The target was a PRC-barrel domain-containing protein from Alphaproteobacteria.

Target sequence: MNKFAPFLFGSALLLSACNDQEEQVEDRIEEQAEQSAQESGDTPVALGLTERQLLDAEILAADGTELGDVEAVTKDADGNATELLIEVEDSDPDRYVTIPIDGLTVTTRGNDTDLSSEMTMEDIGSLPDAQIQ

Starting antibody Fv, numbered sequentially along each chain: VH: QVQLVQSGAEVKKPGASVKVSCKASGYTFTSKRMNWMRQAPGQGLEWMGWIRARSGRTTYADKFQGRVTFTLDTSISTAYMELSRLRSDDTAVYYCARRRSKLGQGSSSTIWGQGTLVTVSS VL: DVVMTQSPLSLPVTLGQPASISCRSSQSLLTSSGRTLLHWYLQKPGQSPQLLIYEASKRASGVPDRFSGSGSGTDFTLKISRVEAEDVGVYYCMQSLNYQWTFGQGTKLEIK

Folding the sequences together gives this model.
């Protein structure tokens, strides 16, 4: 039983199966991103940053507005990062988009290393949803 | 299958600190933010903030800034909330909660821990 | 920053009659992607809150169709077309803009 019943008001839960399948897709993304970061280790992949540093970064607009969190890194055949999978800020349900590494710059907020973009939240809103599998 | 299991009830004196644990299972712990809320007896819900499980980054609600600390132990998939300099009006049920992932345009939902009663009395 | 204001705070209702709860936010809850980050929860006595309505008007899985949500921008309404005994509890609106959650004060629905 992987789901709770739709009759939630004062009754024993009847589990509706398979909502955990959506969780499983996001769990695979996290696990694959972690494995990829381990494999690339301390080797910089873009902007002088390691894959781990990219995965831990947030994307900021020029005015400091948070645009989203990096969830995965796409690399070319030479191991250089070319695109980032971003979980969009303020998305509920979760919304993911892909942005190119080109045009991003490294910025620091306290001890955190983040990425600045010329894109606005409006620009992010117009991007197509990422194909997640 | 996704579960958040919190530590048991606590009784504290004013001026002490309390640390509530929230153990996650059924999902990859580092993929989601963990939220903390509380509810005083007969009162509404109060959001205390969140911690990003991957990075450890935190946001604290203004009311709790300076008194609350969120931490993690990722090796056991556990989040902690510590509230210091307790007062009698900190008596409440404390909850951890996370969003259940929905991809694309699907619905979202929230998974709540069972709650931890913290009583602050002299 | 976002303030959520509910009315009424107490709502005695006769079984089988409709009920309506209002929620107002201090700023627009509409995102640039066109989603409205306003949600409704029911907390039954002795239970943790359970989601009823998400994104202003969408019913959560398993929620009866006598519950409906409406509104946009800053003004929102939850309606129950016919109140049943199991609907007793405290109803909260909640906003989730910027991943920061703010709840309304709650509306206690009671059978009179």
């Amino acid at each position: 039983m992987n789901k709770f019943a739709p009759f939630l008001f004062g009754s024993a839960l009847l589990l509706s199966a398979c909502n955990d399948q959506e969780e499983q897709v996001e769990d695979r993304i996290e696990e694959q991103a972690e494995q990829s970061a381990q494999e690339s280790g301390d080797t910089p992949v873009a902007l002088g940053l390691t894959e781990r540093q990219l995965l831990d970064a947030e994307i900021l607009a020029a005015d400091g507005t948070e645009l989203g969190d990096v969830e995965a890194v796409t690399k070319d055949a030479d191991g250089n990062a070319t695109e980032l999978l971003i979980e969009v800020e303020d998305s509920d349900p979760d919304r993911y988009v892909t942005i190119p590494i080109d045009g991003l710059t490294v910025t620091t907020r306290g001890n955190d290393t983040d990425l600045s973009s010329e894109m606005t939240m409006e620009d992010i809103g117009s991007l197509p949803d990422a194909q997640i599998q | 299958q996704v579960q958040l299991v919190q530590s048991g009830a606590e009784v504290k004196k004013p001026g002490a600190s309390v640390k509530v644990s929230c153990k996650a299972s059924g999902y990859t712990f580092t993929s989601k933010r963990m939220n903390w809320m509380r509810q005083a007896p007969g009162q509404g819900l109060e959001w205390m903030g969140w911690i990003r499980a991957r990075s450890g980054r935190t946001t604290y609600a203004d009311k709790f800034q300076g008194r609350v600390t969120f931490t993690l132990d990722t090796s056991i998939s556990t989040a902690y909330m510590e509230l210091s300099r307790l007062r009698s009006d900190d008596t409440a049920v404390y909850y951890c909660a996370r969003r259940r992932s929905k991809l694309g345009q699907g619905s979202s939902s929230t998974i709540w821990g069972q709650g931890t009663l913290v009583t602050v009395s002299s | 920053d976002v303030v959520m204001t509910q009315s009424p705070l107490s709502l005695p209702v006769t079984l089988g009659q409709p009920a309506s709860i209002s929620c107002r936010s201090s700023q627009s809850l509409l995102t640039s992607s066109g989603r409205t980050l306003l949600h409704w929860y029911l907390q039954k006595p002795g239970q943790s809150p359970q989601l009823l309505i998400y994104e202003a008007s969408k019913r959560a899985s398993g929620v009866p169709d006598r519950f409906s949500g409406s509104g946009s921008g800053t003004d929102f309404t939850l309606k129950i077309s016919r109140v049943e005994a199991e609907d007793v509890g405290v109803y909260y609106c909640m906003q989730s803009l910027n991943y920061q959650w703010t709840f309304g004060q709650g509306t206690k629905l009671e059978i009179k």

All structures and outcomes here were predicted by computer rather than measured.

The first trial made VL R35K, at an arginine that only grazed target S91, D92 and P93. Our model estimated that the mutation greatly boosted binding, and this variant became the working design. The lysine hydrogen-bonded to the target D92 backbone, and the pose shifted. Its shorter side chain may have fitted this loop better.

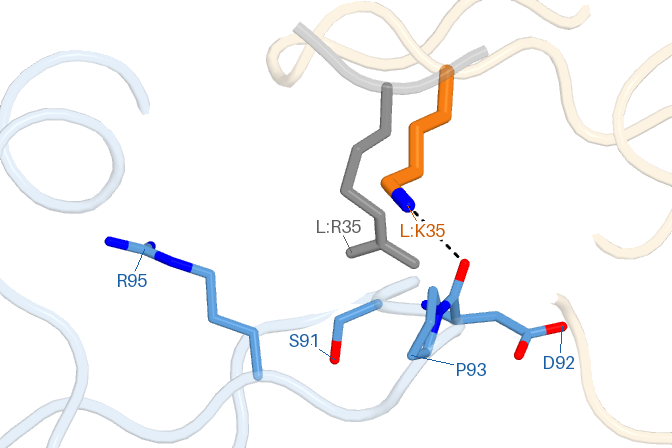
VL R35K near target S91, D92 and P93, with the old side chain gray, the new one orange and target residues blue. Each close-up shows one of several predicted models, with close polar atoms joined by dashes; the text goes by what most predictions agree on, which may be fewer bonds.

The second trial paired VL S32L with VL N98Y. The serine had brushed target M121, and the asparagine's backbone had hydrogen-bonded to target D90. For predicted binding, the pair was highly detrimental and was dropped. No reliable pose emerged, so contacts could not explain the loss.

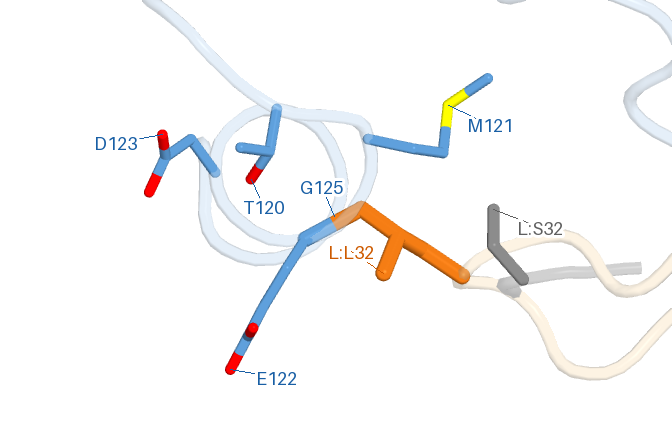
VL S32L near target T120, M121 and E122.

Next came VH L103R with VH S107F. The leucine had rested against target E22, V25, E26, Y96 and I132, while the serine hydrogen-bonded to target D92. The computed call was far worse, and neither was kept. The antibody could not be placed with confidence; putting a charge on a partly hydrophobic patch was one possible cause.

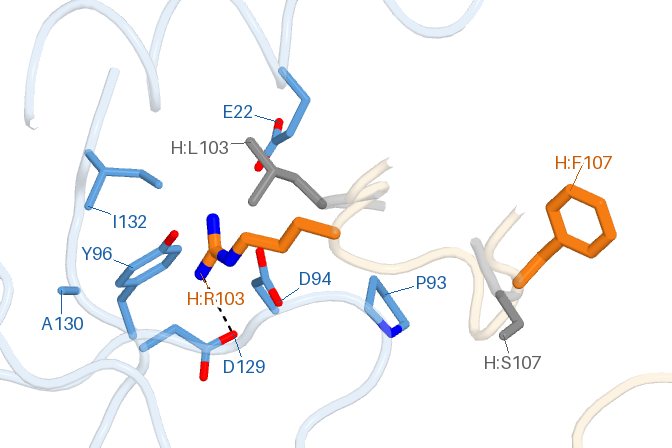
VH L103R and VH S107F near target E22, P93, Y96 and I132.

The fourth trial combined VH L103R with VH K102G, removing a lysine that lay against target P93 and shared a backbone hydrogen bond with D94. The prediction was that they likely disfavored complex formation, so the working design stood. In a shifted pose, VH R103 formed a salt bridge with target E22 but lacked the leucine's packing on V25, Y96 and I132, perhaps a poor exchange. The glycine's backbone bonded to target E22 instead of D94.

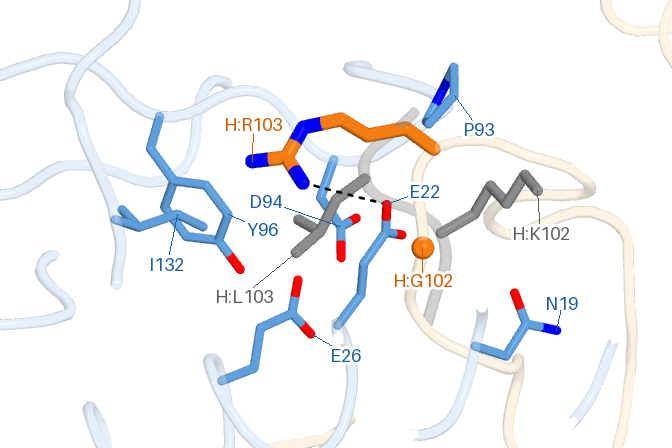
VH K102G and VH L103R near target E22, P93, D94 and Y96.

The fifth trial, VH G104L, replaced a glycine whose backbone hydrogen-bonded to target E22. Our model estimated sharply diminished binding, and the glycine stayed. The leucine kept that bond and leaned on E22, but VH L103, S107 and S108 lost hydrogen bonds to the target. The loop may have needed glycine's flexibility or small size.

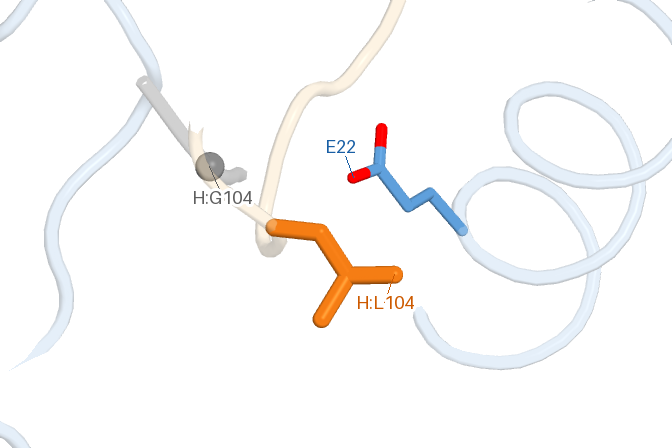
VH G104L beside target E22.

The sixth trial joined VH S108F and VL Y99R. The serine's backbone had bonded to target D92; the tyrosine had touched target E89 and bonded through its backbone to D90. As far as modelled binding went, the pair was beneficial, and both entered the working design. The phenylalanine lay against target D92, while the arginine formed salt bridges with target D69, E87 and E89 and bonded to the V88 backbone. Charge pairing was a plausible reason, though neither mutation was tested alone.

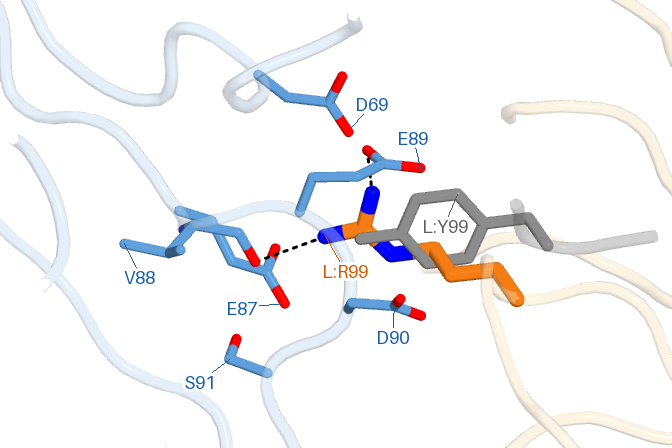
VL Y99R near target D69, E87, V88 and E89.

The seventh trial made VH L103R and VL R99Y, replacing the leucine on the target's V25 patch and the arginine just introduced. The predicted verdict was worse, and both were discarded. The pose moved, with VH R103 reaching target E22, Y96 and I132 but not V25. The tyrosine made hydrogen bonds in place of salt bridges. Either exchange could have been costly.

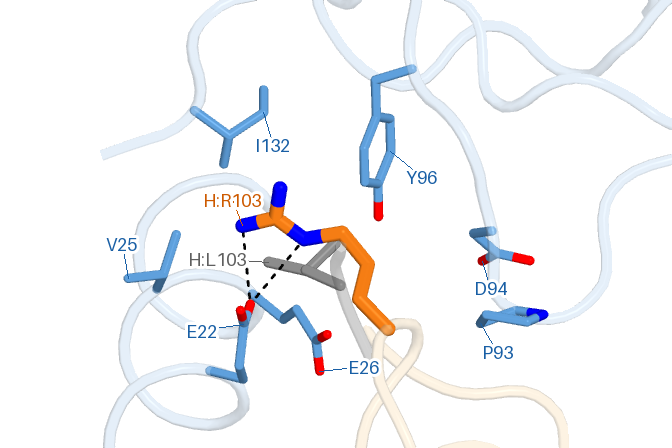
VH L103R near target E22, V25, Y96 and I132.

The eighth trial, VH R33A, replaced an arginine salt-bridged to target D69. It was predicted to strongly disfavor complex formation and was not kept. The alanine made no lasting contact, and as the pose shifted, VH R52 and R54 lost bridges to target E71 and E34, respectively. The arginine probably helped hold its neighbors in register on this acidic surface.

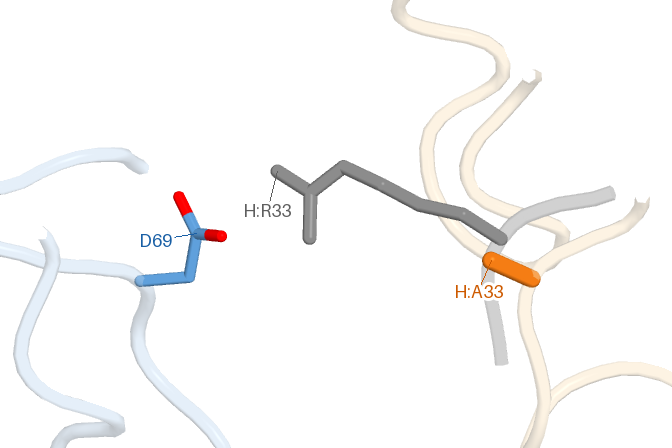
VH R33A beside target D69.

VH Y27A and VH R52S followed. The tyrosine had only skimmed target D27, whereas the arginine bridged to target D69 and E71. Our model estimated a steep fall in binding, leaving the working design unchanged. There was no dependable pose to inspect, though the removed charge was a reasonable suspect.

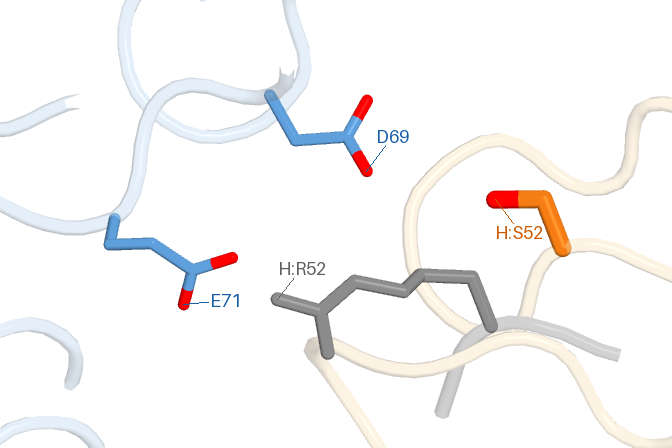
VH R52S near target D69 and E71.

The tenth trial paired VH R54K with VH I111V. The arginine had bridged to target E30, E34 and E71 and hydrogen-bonded to the L55 and V70 backbones; the isoleucine had no persistent target contact. For expected binding, the pair was detrimental and was set aside. The lysine retained only the E30 bridge, and the valine stayed off the interface. Positive charge alone apparently could not replace arginine's broad hydrogen-bonding head.

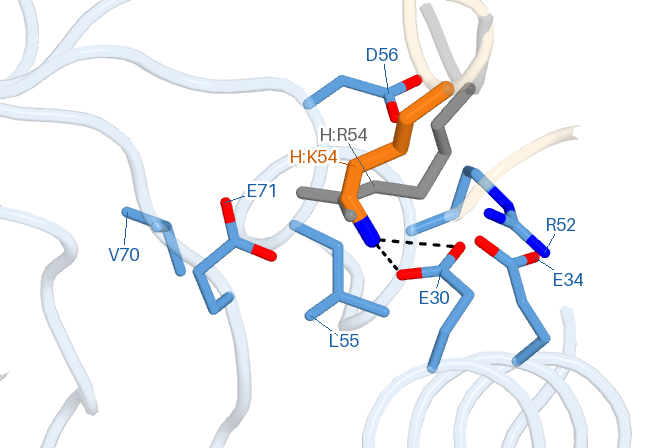
VH R54K near target E30, E34, L55, V70 and E71.

The eleventh trial changed the same arginine through VH R54M, alongside VL E55D at a glutamate close to the like-charged target D92. The computed call was much worse, and neither was carried forward. In an altered pose, the methionine touched target E30 and L55 without polar bonds, while the aspartate remained near target D92. Losing the arginine's network seemed the likelier cause.

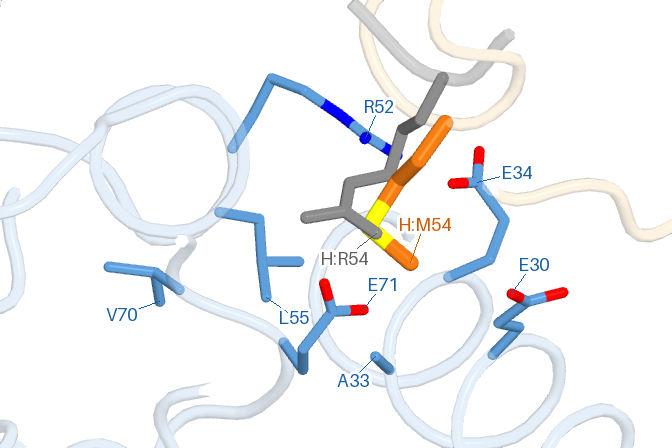
VH R54M near target E30, E34, L55 and E71.

The twelfth trial made VH K102G and VL R99G. The lysine had bridged to target E22, and the arginine to target D69, E87 and E89. In the model, the pair likely disfavored complex formation, so it was dropped. The pose shifted, and the glycines offered only backbone bonds, to target D94 and D90 respectively. The missing salt bridges probably mattered.

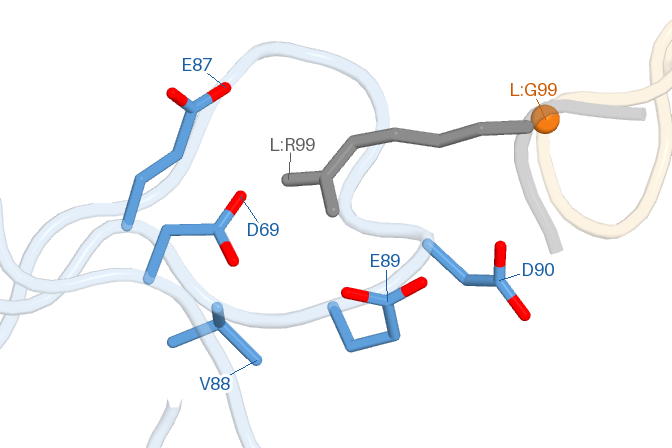
VL R99G near target D69, E87, E89 and D90.

Next were VH R52Q and VH L103Y, at the arginine paired with target D69 and E71 and the leucine seated against target V25, Y96 and I132. Our model estimated that they greatly diminished binding, and the working design stood. No trustworthy pose resulted, leaving lost charge and added bulk as untested explanations.

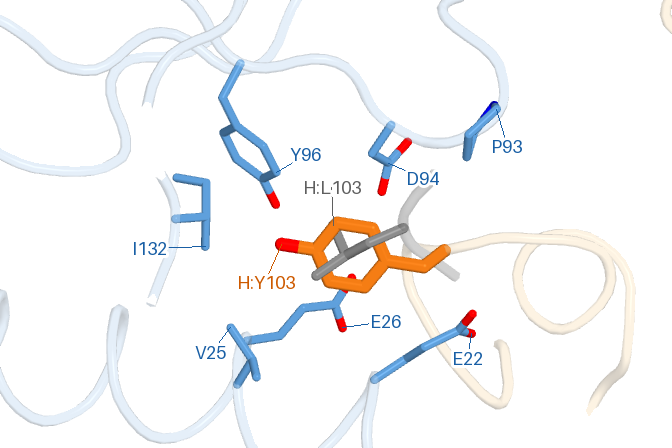
VH L103Y near target V25, Y96 and I132.

The fourteenth trial combined VH F108S with VL K35N. The phenylalanine had rested on target D92, and the lysine by then only grazed target D92 and P93. As far as predicted binding went, the pair was beneficial and joined the working design. The asparagine hydrogen-bonded to the D92 backbone, while the restored serine made little contact. VH R33 and VH R99 gained bridges to target E58 and E87, respectively. Smaller side chains may have let the surrounding loops settle, though their effects could not be separated.

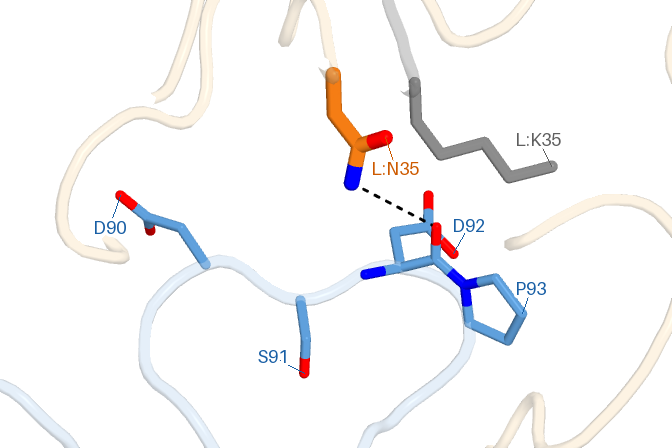
VL K35N near target S91, D92 and P93.

The fifteenth trial, VH S101H, replaced a serine nestled against target E22, E23 and E26 and hydrogen-bonded to E23 and E26. The predicted verdict was far worse, and the serine stayed. The histidine bonded to target D94 instead of E26, VH R99 lost its bridge to target E87, and VH G104 lost its bond to target E22. The ring was probably too large for this position.

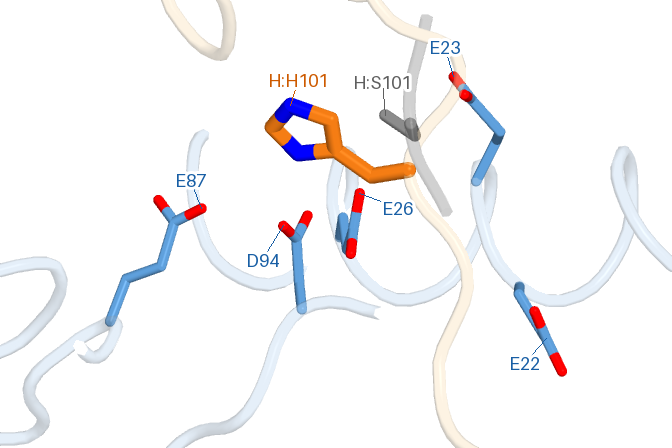
VH S101H near target E22, E23, E26 and D94.

The best design overall came from the fourteenth trial. It differed from the start by VL R35N and VL Y99R and was predicted to bind far better, with a confidently modelled interface.

Final design: VH: QVQLVQSGAEVKKPGASVKVSCKASGYTFTSKRMNWMRQAPGQGLEWMGWIRARSGRTTYADKFQGRVTFTLDTSISTAYMELSRLRSDDTAVYYCARRRSKLGQGSSSTIWGQGTLVTVSS VL: DVVMTQSPLSLPVTLGQPASISCRSSQSLLTSSGNTLLHWYLQKPGQSPQLLIYEASKRASGVPDRFSGSGSGTDFTLKISRVEAEDVGVYYCMQSLNRQWTFGQGTKLEIK

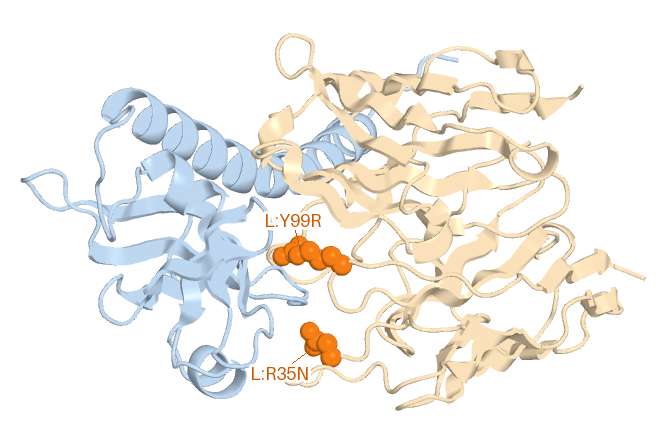
The final complex, with the target pale blue, the antibody pale orange and side chains that differ from the start as orange spheres.

Overall, the predictions favored arginines facing this target's acidic surface: VH R33 at target E58 and D69, VH R52 at D69 and E71, VH R54 at E30, E34 and E71, and VL R99 at D69 and E89. Of these, only VH R33 was tested alone. VH K32, R57, R98 and R99 also formed salt bridges but were never varied.

Against the target helix spanning E22 to E26, the predictions preferred a small polar serine at VH 101, glycine at VH 104 and, on evidence from paired mutations, lysine at VH 102 and a hydrophobic leucine at VH 103. A short hydrogen-bond donor at VL 35 appeared to suit the target D92 backbone. The predictions argued against bulk at VH 101 or 104, arginine or tyrosine at VH 103, and replacing the salt-bridging arginines tested, even with lysine at VH 54.